Engineer: What surface of the target, the putative toxin YafO from Gammaproteobacteria, does this nanobody cover? Here are the starting sequences.

Target: MPSVELHVSLIEALGQEEAERLKSLFFAYKADHRPETFGRDVPFDWPAHVAQSELRHIHLLSDEQITRYKRLGIRRQIKQTSDMFLVYVQHLTQRHRYLLIAVIPEPAHERCRRQLTRLPGYADIAEAFHSS

Nanobody: EVQLQESGGGLVQAGGSLRLSCAASGSISNYLQIGWYRQAPGKQREVVAVILGGGGTWYVDSVKGRFTISRDNAKNTVYLQMNSLKPEDTAVYYCNVFYLTGGGKQEWGKGTLVTVSS

The two are predicted to dock like this:
């Protein structure tokens, strides 16, 4: 069974209630029940420090985006994109363990390109998690 | 069901200020984010400013330092203070709420027009 932890930075950013909602959705996702709001789930591949940390992000879809993908017949998770990211990491050796770290709001792609200092901080959090 | 209504738009000269309001018709609790978006004629809608459930804020570069998003929980209202307005800020401004209840719901206001003259 998946074990999902919330990093304090996520709780501080969203408040306790909304962080717990993300935790519940993520638990369902790793228990083979993907929420419709969870689209593309891929690692960060740049810069090298971030890529090496094994950080991943899930595209958080709006109901408008979900409706559009259904109308267009786009069913593959990898093709369901948005510009709002849930940042998380899976423990390197204890593969049932996950840490939810942050939400990057729209425009998430641009913020990542221009706010690299936040991603290095998330990478440090991921490295600490791997060592725990 | 939450309905959002923007107000405060209008015609203003470059260098001027406006304050937009976004009032919710029902209680907003447990949201991921509330944001202001804008759409100029012939352009795609773009995000302007966002406030997260815990109070953190984000701005697009073109408005950073000039616009301020804020929230009054007692009034169920979100504001966009727009200072040092430029003609490039001319657009219809929409407020938006994104919340996870019901699988990632998004609610949009109807928009308020801001026109900045030179």
């Amino acid at each position: 069974m998946p074990s999902v932890e919330l990093h304090v930075s996520l709780i501080e950013a969203l408040g306790q209630e909304e962080a717990e909602r993300l935790k519940s959705l993520f638990f369902a996702y790793k228990a083979d029940h993907r929420p419709e709001t969870f689209g593309r789930d891929v690692p960060f591949d740049w810069p090298a420090h971030v890529a090496q940390s094994e950080l991943r992000h899930i595209h958080l879809l709006s109901d408008e985006q979900i409706t559009r993908y259904k109308r267009l017949g786009i069913r593959r998770q990898i093709k369901q994109t948005s510009d709002m990211f849930l940042v998380y990491v899976q423990h390197l050796t204890q593969r049932h363990r996950y840490l939810l770290i942050a939400v990057i709001p729209e425009p998430a792609h641009e913020r990542c390109r221009r706010q690299l200092t936040r991603l290095p901080g998330y990478a440090d959090i991921a490295e600490a998690f791997h060592s725990s | 069901e939450v309905q959002l209504q923007e107000s405060g738009g209008g015609l203003v000269q470059a260098g001027g200020s406006l304050r937009l309001s976004c009032a919710a018709s029902g209680s907003i609790s447990n949201y991921l984010q509330i944001g202001w978006y804008r759409q100029a004629p012939g352009k795609q809608r773009e995000v302007v400013a966002v406030i997260l459930g815990g109070g953190g804020t984000w701005y697009v570069d073109s408005v950073k330092g000039r616009f301020t998003i804020s929230r009054d929980n007692a009034k169920n209202t979100v504001y966009l203070q727009m200072n040092s307005l430029k003609p490039e800020d001319t657009a219809v401004y929409y407020c938006n709420v994104f919340y996870l209840t019901g699988g990632g719901k998004q609610e949009w206001g109807k928009g308020t027009l801001v026109t900045v003259s030179s």

Analyst: It covers a patchwork of helix, strand and loop. The target offers hydrophobic residues such as Leu14, Leu22 and Met84, acidic ones at Asp63 and Glu106, and basic ones at Arg21, Arg111 and Arg114. The nanobody meets them with its three CDR loops and part of its framework. Numbering is sequential along each chain, with no antibody scheme. Every structure and binding effect here is a model's prediction, and none is an experimental measurement.

Engineer: With the starting design as the current lead, what do L32S in CDR1 and L100F in CDR3 do?

Analyst: Together they are predicted to diminish binding. The binder's Leu32 rests against target Leu14, and its Leu100 against Arg21, Leu22 and Leu25. Serine gives up hydrophobic surface and phenylalanine adds rigid bulk. Either could be responsible, and the variant has no reliable placement from which to read new contacts.

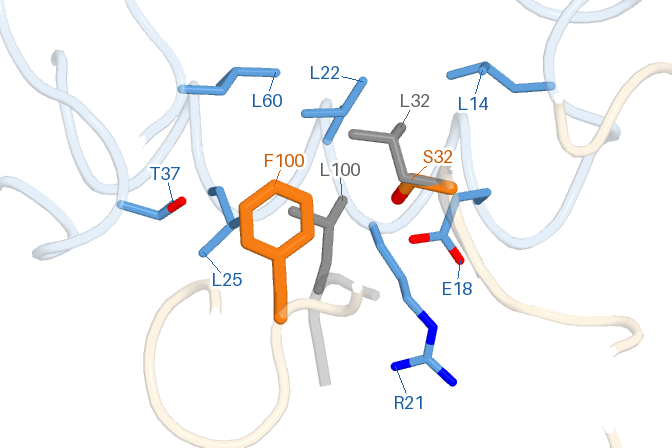
L32S and L100F overlaid on the lead's pose near target Leu14, Arg21 and Leu22, with old side chains gray, new ones orange and target residues blue. Only one of the repeated predictions is pictured each time, with dashes for its possible hydrogen bonds; the text counts only contacts that most of the models share.

Engineer: How about N30H in CDR1 with L100R?

Analyst: That pair is expected to hurt badly. The binder's Asn30 hydrogen-bonds to target Glu17 and touches Arg21. The new pose is uncertain, but arginine at 100 would bring positive charge to Arg21 and the neighbouring leucines, a plausible mismatch. Histidine may contribute too.

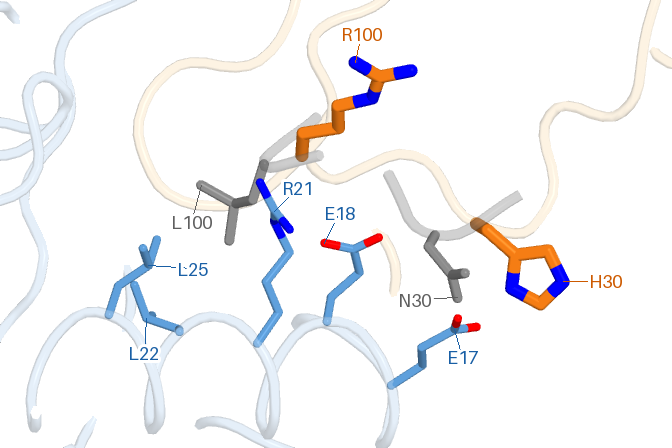
N30H and L100R beside target Glu17, Arg21, Leu22 and Leu25.

Engineer: And Q33Y in CDR1 with G104H in CDR3?

Analyst: They are predicted to diminish binding. The binder's Gln33 lies against target Met84, while its Gly104 forms a backbone hydrogen bond with Asp63. Both mutations add rings that may crowd these sites, although no dependable pose shows it.

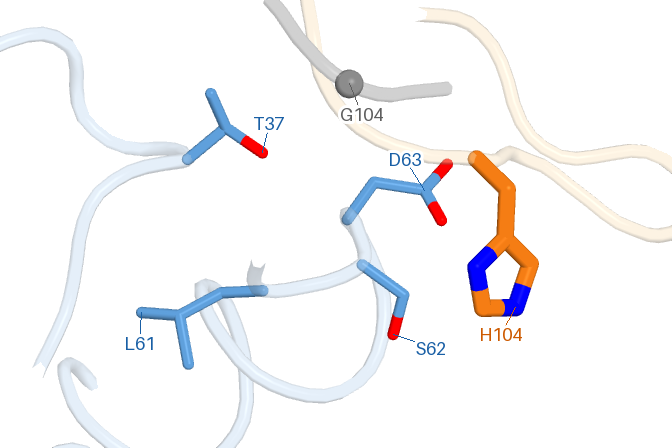
G104H overlaid on the lead's pose near target Thr37, Leu61, Ser62 and Asp63.

Engineer: What happens with G54F in CDR2 and F98A in CDR3?

Analyst: The prediction is sharply diminished binding. The binder's Gly54 bonds backbone to backbone with target Ala13, and its Phe98 covers Leu61, Ser62 and Met84. The variant's placement is unclear. Alanine probably leaves a gap, while a ring at 54 could disturb the close backbone approach.

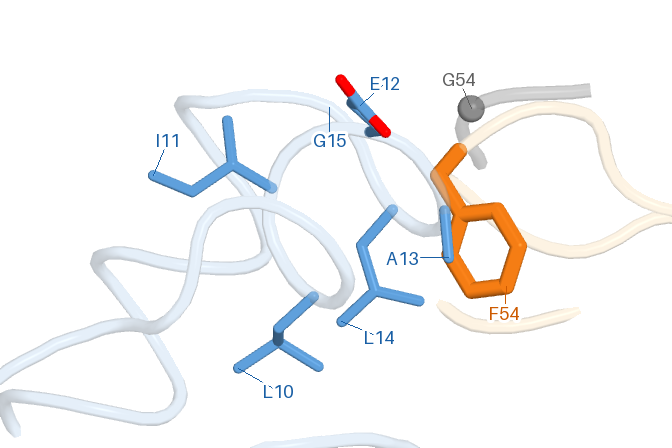
G54F overlaid on the lead's pose near target Glu12, Ala13, Leu14 and Gly15.

Engineer: What about F98L alone?

Analyst: It is expected to hurt. Its contacts cannot be assigned with confidence, but leucine is still hydrophobic, so I infer that the target's Leu61 and Met84 patch favors phenylalanine's larger, flatter surface.

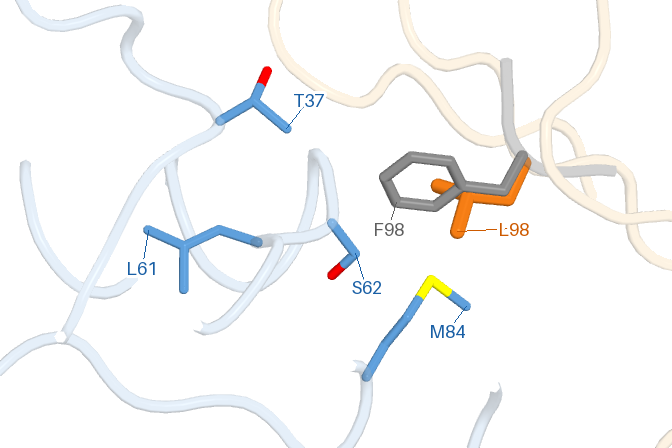
F98L beside target Leu61, Ser62 and Met84.

Engineer: And G104H alone?

Analyst: This too is predicted to diminish binding, so histidine is a liability even without Q33Y. The pose is again unresolved. Its ring may not fit where the binder's backbone approaches target Asp63.

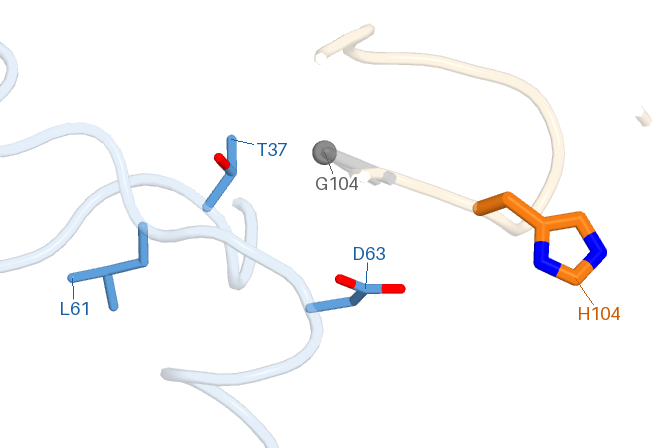
G104H overlaid on the lead's pose near target Thr37, Leu61 and Asp63.

Engineer: How do G53Y and G54F fare together in CDR2?

Analyst: They are expected to hurt. The binder's Gly53 only grazes target Ala13, Leu14 and Gly15, next to the backbone bond from Gly54. Adjacent aromatics could crowd this spot or reshape the loop, but no trustworthy pose distinguishes those explanations.

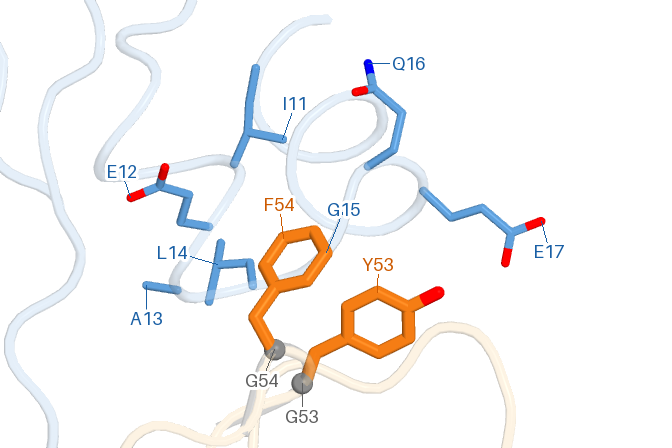
G53Y and G54F overlaid on the lead's pose near target Ala13, Leu14 and Gly15.

Engineer: What do N30D and L32P do to CDR1?

Analyst: They are predicted to diminish binding severely. Aspartate would put negative charge where the binder's Asn30 bonds to target Glu17. Proline constrains the backbone and removes the leucine that meets target Leu14. Both explanations are inferences, since the complex is poorly defined.

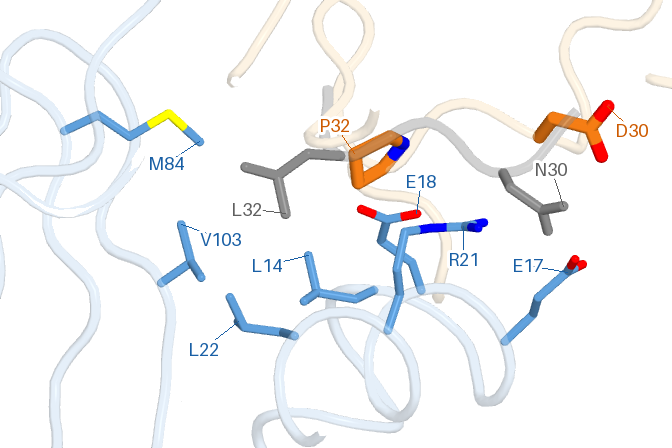
N30D and L32P near target Leu14, Glu17 and Arg21.

Engineer: Suppose L52F in CDR2 comes with F98M?

Analyst: That is expected to hurt a great deal. The binder's Leu52 sits against target Pro105, where a ring might fit poorly. Methionine, like leucine, lacks the flat face of Phe98. No clear pose emerges, and the effects cannot be separated.

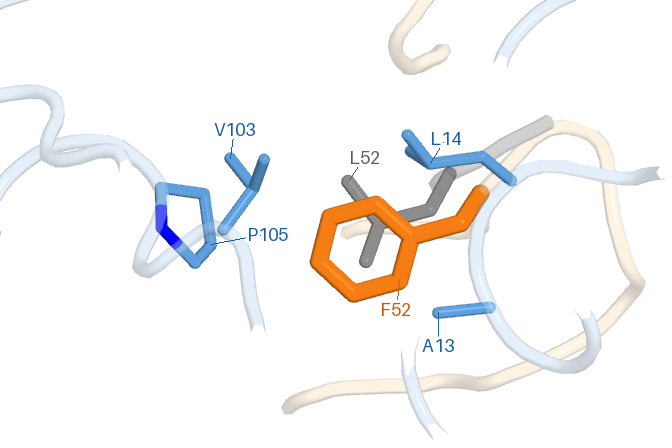
L52F near target Ala13, Leu14, Val103 and Pro105.

Engineer: What about Q33E with G53S?

Analyst: The combination is predicted to diminish binding greatly, and its placement is uncertain. Glutamate brings charge to the binder's contact with target Met84, not far from acidic Glu106. Serine adds a small polar group near target Leu14. The charge looks more suspect, but this pair cannot settle that.

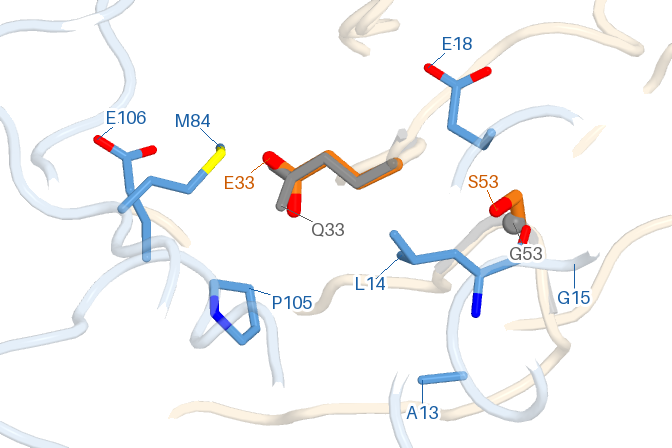
Q33E and G53S overlaid on the lead's pose near target Leu14, Met84 and Glu106.

Engineer: And Y31I in CDR1 with G104A?

Analyst: Predicted binding is about unchanged, so the current lead stays. The binder's Tyr31 skims target Glu18, and isoleucine skims Leu14 and Glu18. Ala104 keeps the backbone bond to Asp63, suggesting that a methyl fits. Elsewhere, binder Leu32 reaches Met84 and Gln33 bonds to the Glu106 backbone, while Asn30 loses its snug fit against Glu17.

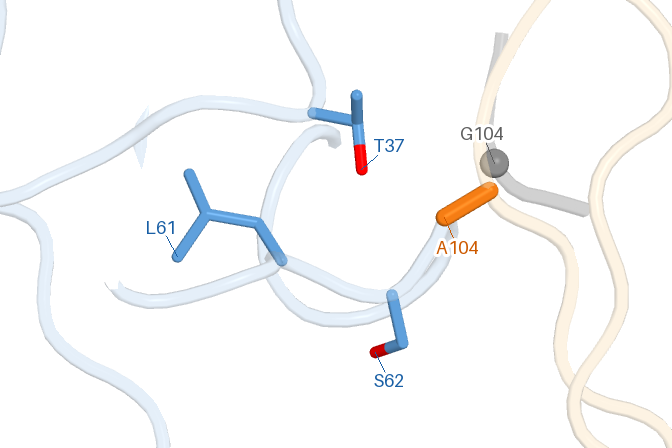
G104A beside target Thr37, Leu61 and Ser62.

Engineer: How does G104S compare with the current lead?

Analyst: It is expected neither to help nor to hurt, and is not kept. Serine retains the backbone bond to target Asp63, touches Ser62 and adds a hydrogen bond to the Leu61 backbone. Small residues seem tolerated here, but extra contacts need not bring a gain.

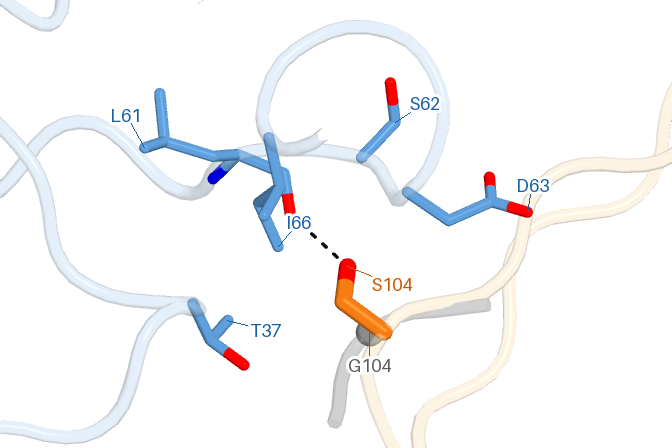
G104S beside target Leu61, Ser62 and Asp63.

Engineer: What comes of G102E and Q106T in CDR3?

Analyst: They are predicted to boost binding, and this variant becomes the current lead. Neither glycine nor glutamate at 102 touches the target consistently. Thr106 keeps glutamine's contact with target Ser62 and its backbone hydrogen bond to Asp63, and also reaches Glu64. Binder Lys105 gains a salt bridge with Asp63, Leu52 shifts from Pro105 to Leu14, and Asn30 loses its bond to Glu17. A better-seated CDR3 could explain the gain, though neither mutation can take sole credit.

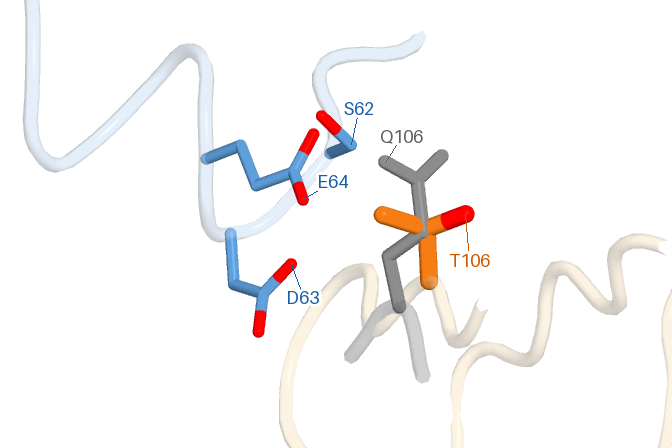
Q106T beside target Ser62, Asp63 and Glu64.

Engineer: On that background, what does G53S do alone?

Analyst: It is predicted to boost binding strongly, and joins the current lead. Glycine here bonds to the backbone of target Ala13. Serine instead hydrogen-bonds to the Leu14 backbone and nestles against Leu14 and Glu18, apparently filling a small space. Binder Glu102 now touches Pro35 but sits near the like-charged Glu36, while the Lys105 salt bridge and Leu52's contact with Leu14 disappear. The result casts suspicion on Q33E in the earlier pair, though the background differs.

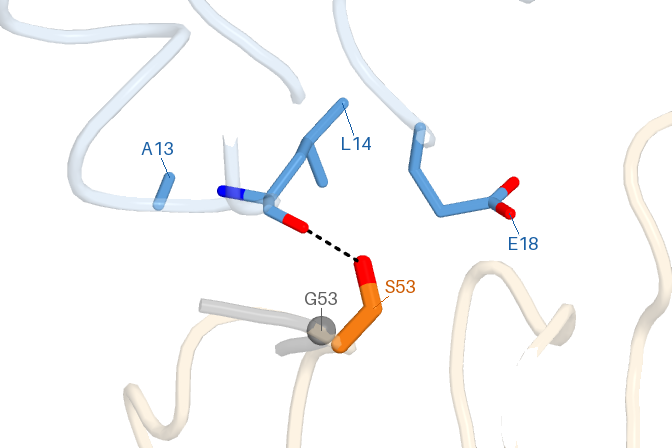
G53S beside target Ala13, Leu14 and Glu18.

Engineer: What about F98L with K105R in CDR3?

Analyst: They are expected to hurt considerably. Leucine keeps target Ser62 and Met84 but loses Leu61. The binder's Lys105 only brushes Asp63, whereas arginine forms a salt bridge with Glu106. Binder Leu32 also reaches Met84, and the close approach of Glu102 to Glu36 disappears. Those apparent gains do not rescue the variant, consistent with the earlier cost of F98L.

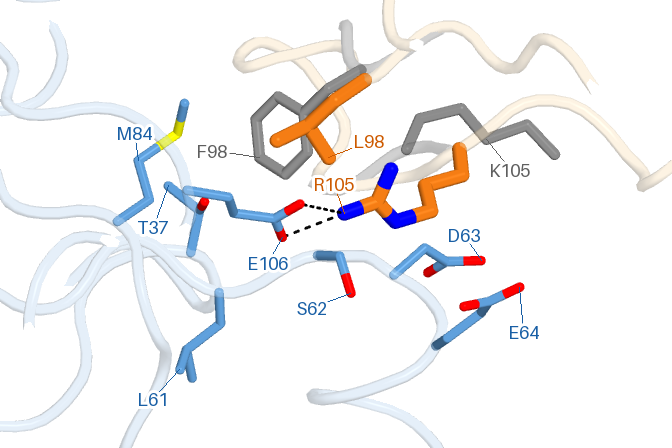
F98L and K105R near target Leu61, Ser62, Met84 and Glu106.

Engineer: And G54K with W58D in CDR2?

Analyst: Binding is predicted to diminish steeply. The binder's Gly54 now bonds to the backbones of target Ala13 and Leu14. Lysine lies along Glu12 to Gly15 but keeps only the Ala13 bond. Aspartate at 58 still touches target Arg111 and adds a salt bridge, and the like-charge contact at Glu36 is gone. Tryptophan's broad face against arginine may be worth more than an exposed ion pair, or the lost backbone bond may be the cost.

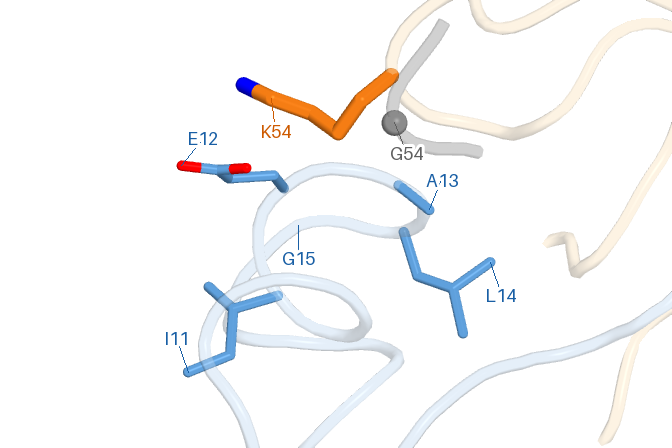
G54K beside target Glu12, Ala13, Leu14 and Gly15.

Engineer: What does S53F do?

Analyst: It is expected to hurt substantially. Phenylalanine touches target Leu14 and Gly15 but gives up serine's hydrogen bond and its contact with Glu18. Binder Asn30 settles against Glu17 again, while Glu102 loses its Pro35 contact and backbone bond to Glu36. This suggests that the bulky ring shifts the wider interface.

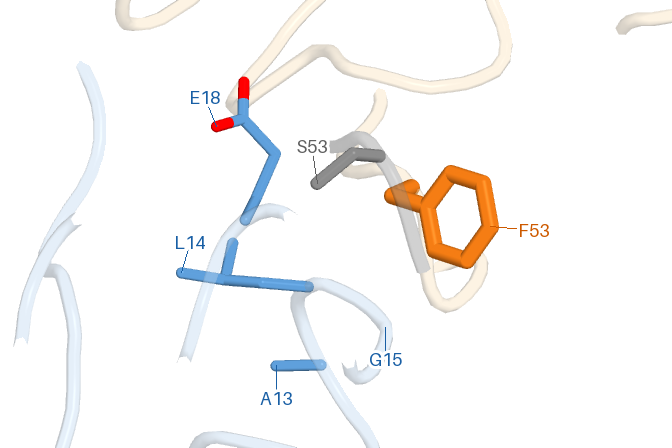
S53F beside target Leu14, Gly15 and Glu18.

Engineer: How about E102Q and G103S in CDR3?

Analyst: They are predicted to boost binding markedly, and both enter the current lead. Glutamine keeps glutamate's contact with target Pro35 and its backbone bonds to Glu36 and Thr37, adds Leu25, and removes the negative charge beside Glu36. Ser103, like glycine, makes only glancing contact. Elsewhere, binder Leu32 reaches Val103, Phe98 reaches Leu60 and framework Arg45 forms a salt bridge with Glu64, while Val47 leaves Pro107 and Leu100 leaves Leu25. Relief of repulsion is a likely explanation, but serine may contribute.

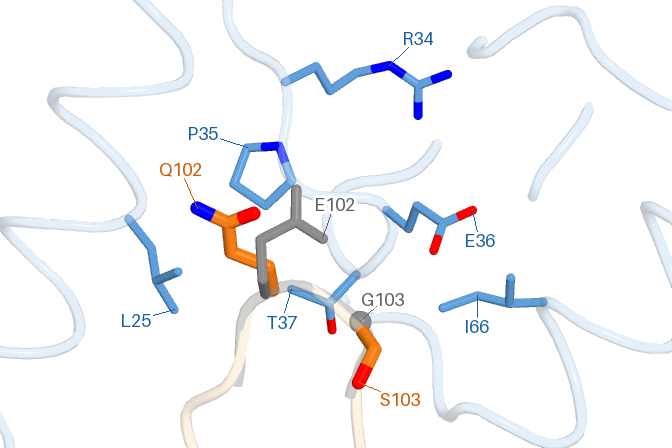
E102Q and G103S near target Leu25, Pro35, Glu36 and Thr37.

Engineer: Which design is best overall?

Analyst: That one, with a confidently modelled interface and much stronger predicted binding than the start. It carries G53S, G102Q, G103S and Q106T.

Its sequence is: EVQLQESGGGLVQAGGSLRLSCAASGSISNYLQIGWYRQAPGKQREVVAVILSGGGTWYVDSVKGRFTISRDNAKNTVYLQMNSLKPEDTAVYYCNVFYLTQSGKTEWGKGTLVTVSS

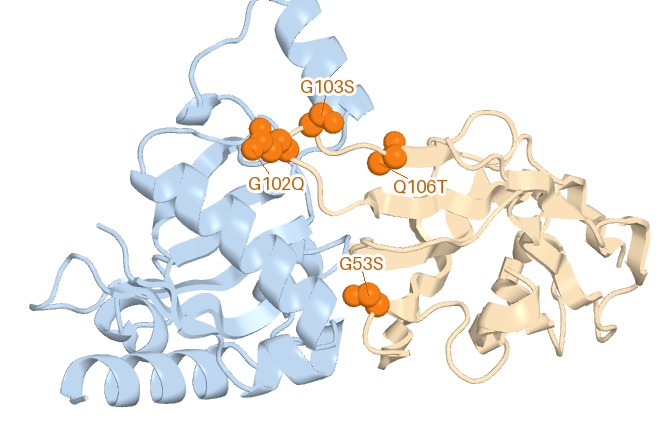
The whole final complex, with the target pale blue, the binder pale orange and side chains that differ from the start as orange spheres.

Engineer: So what does this target want from a binder?

Analyst: The predictions favor hydrophobic anchors surrounded by close backbone pairing. The clearest preferences are the binder's aromatic Phe98, over target Leu60, Leu61, Ser62 and Met84, and its small, polar Ser53 at the Leu14 backbone. In CDR3 they favor a small residue at 104 against target Asp63 and, on evidence from paired mutations, neutral Gln102 by Glu36 and Thr106 by Ser62 and Asp63.

They also support keeping the binder's Asn30, Leu32, Gln33, Leu52, Gly54, Trp58 and Leu100, though these change only in pairs. The framework adds polar contacts that no variant tests, with binder Tyr37, Arg45, Asp61 and Trp108 meeting target Glu106, Glu64, Arg114 and Glu64 respectively.

The predictions disfavor rings at binder positions 53 and 104, a smaller side chain at 98, and probably bulk at 54 or negative charge near target Glu36. A new salt bridge is no assurance of better predicted binding when it comes at the expense of an existing fit.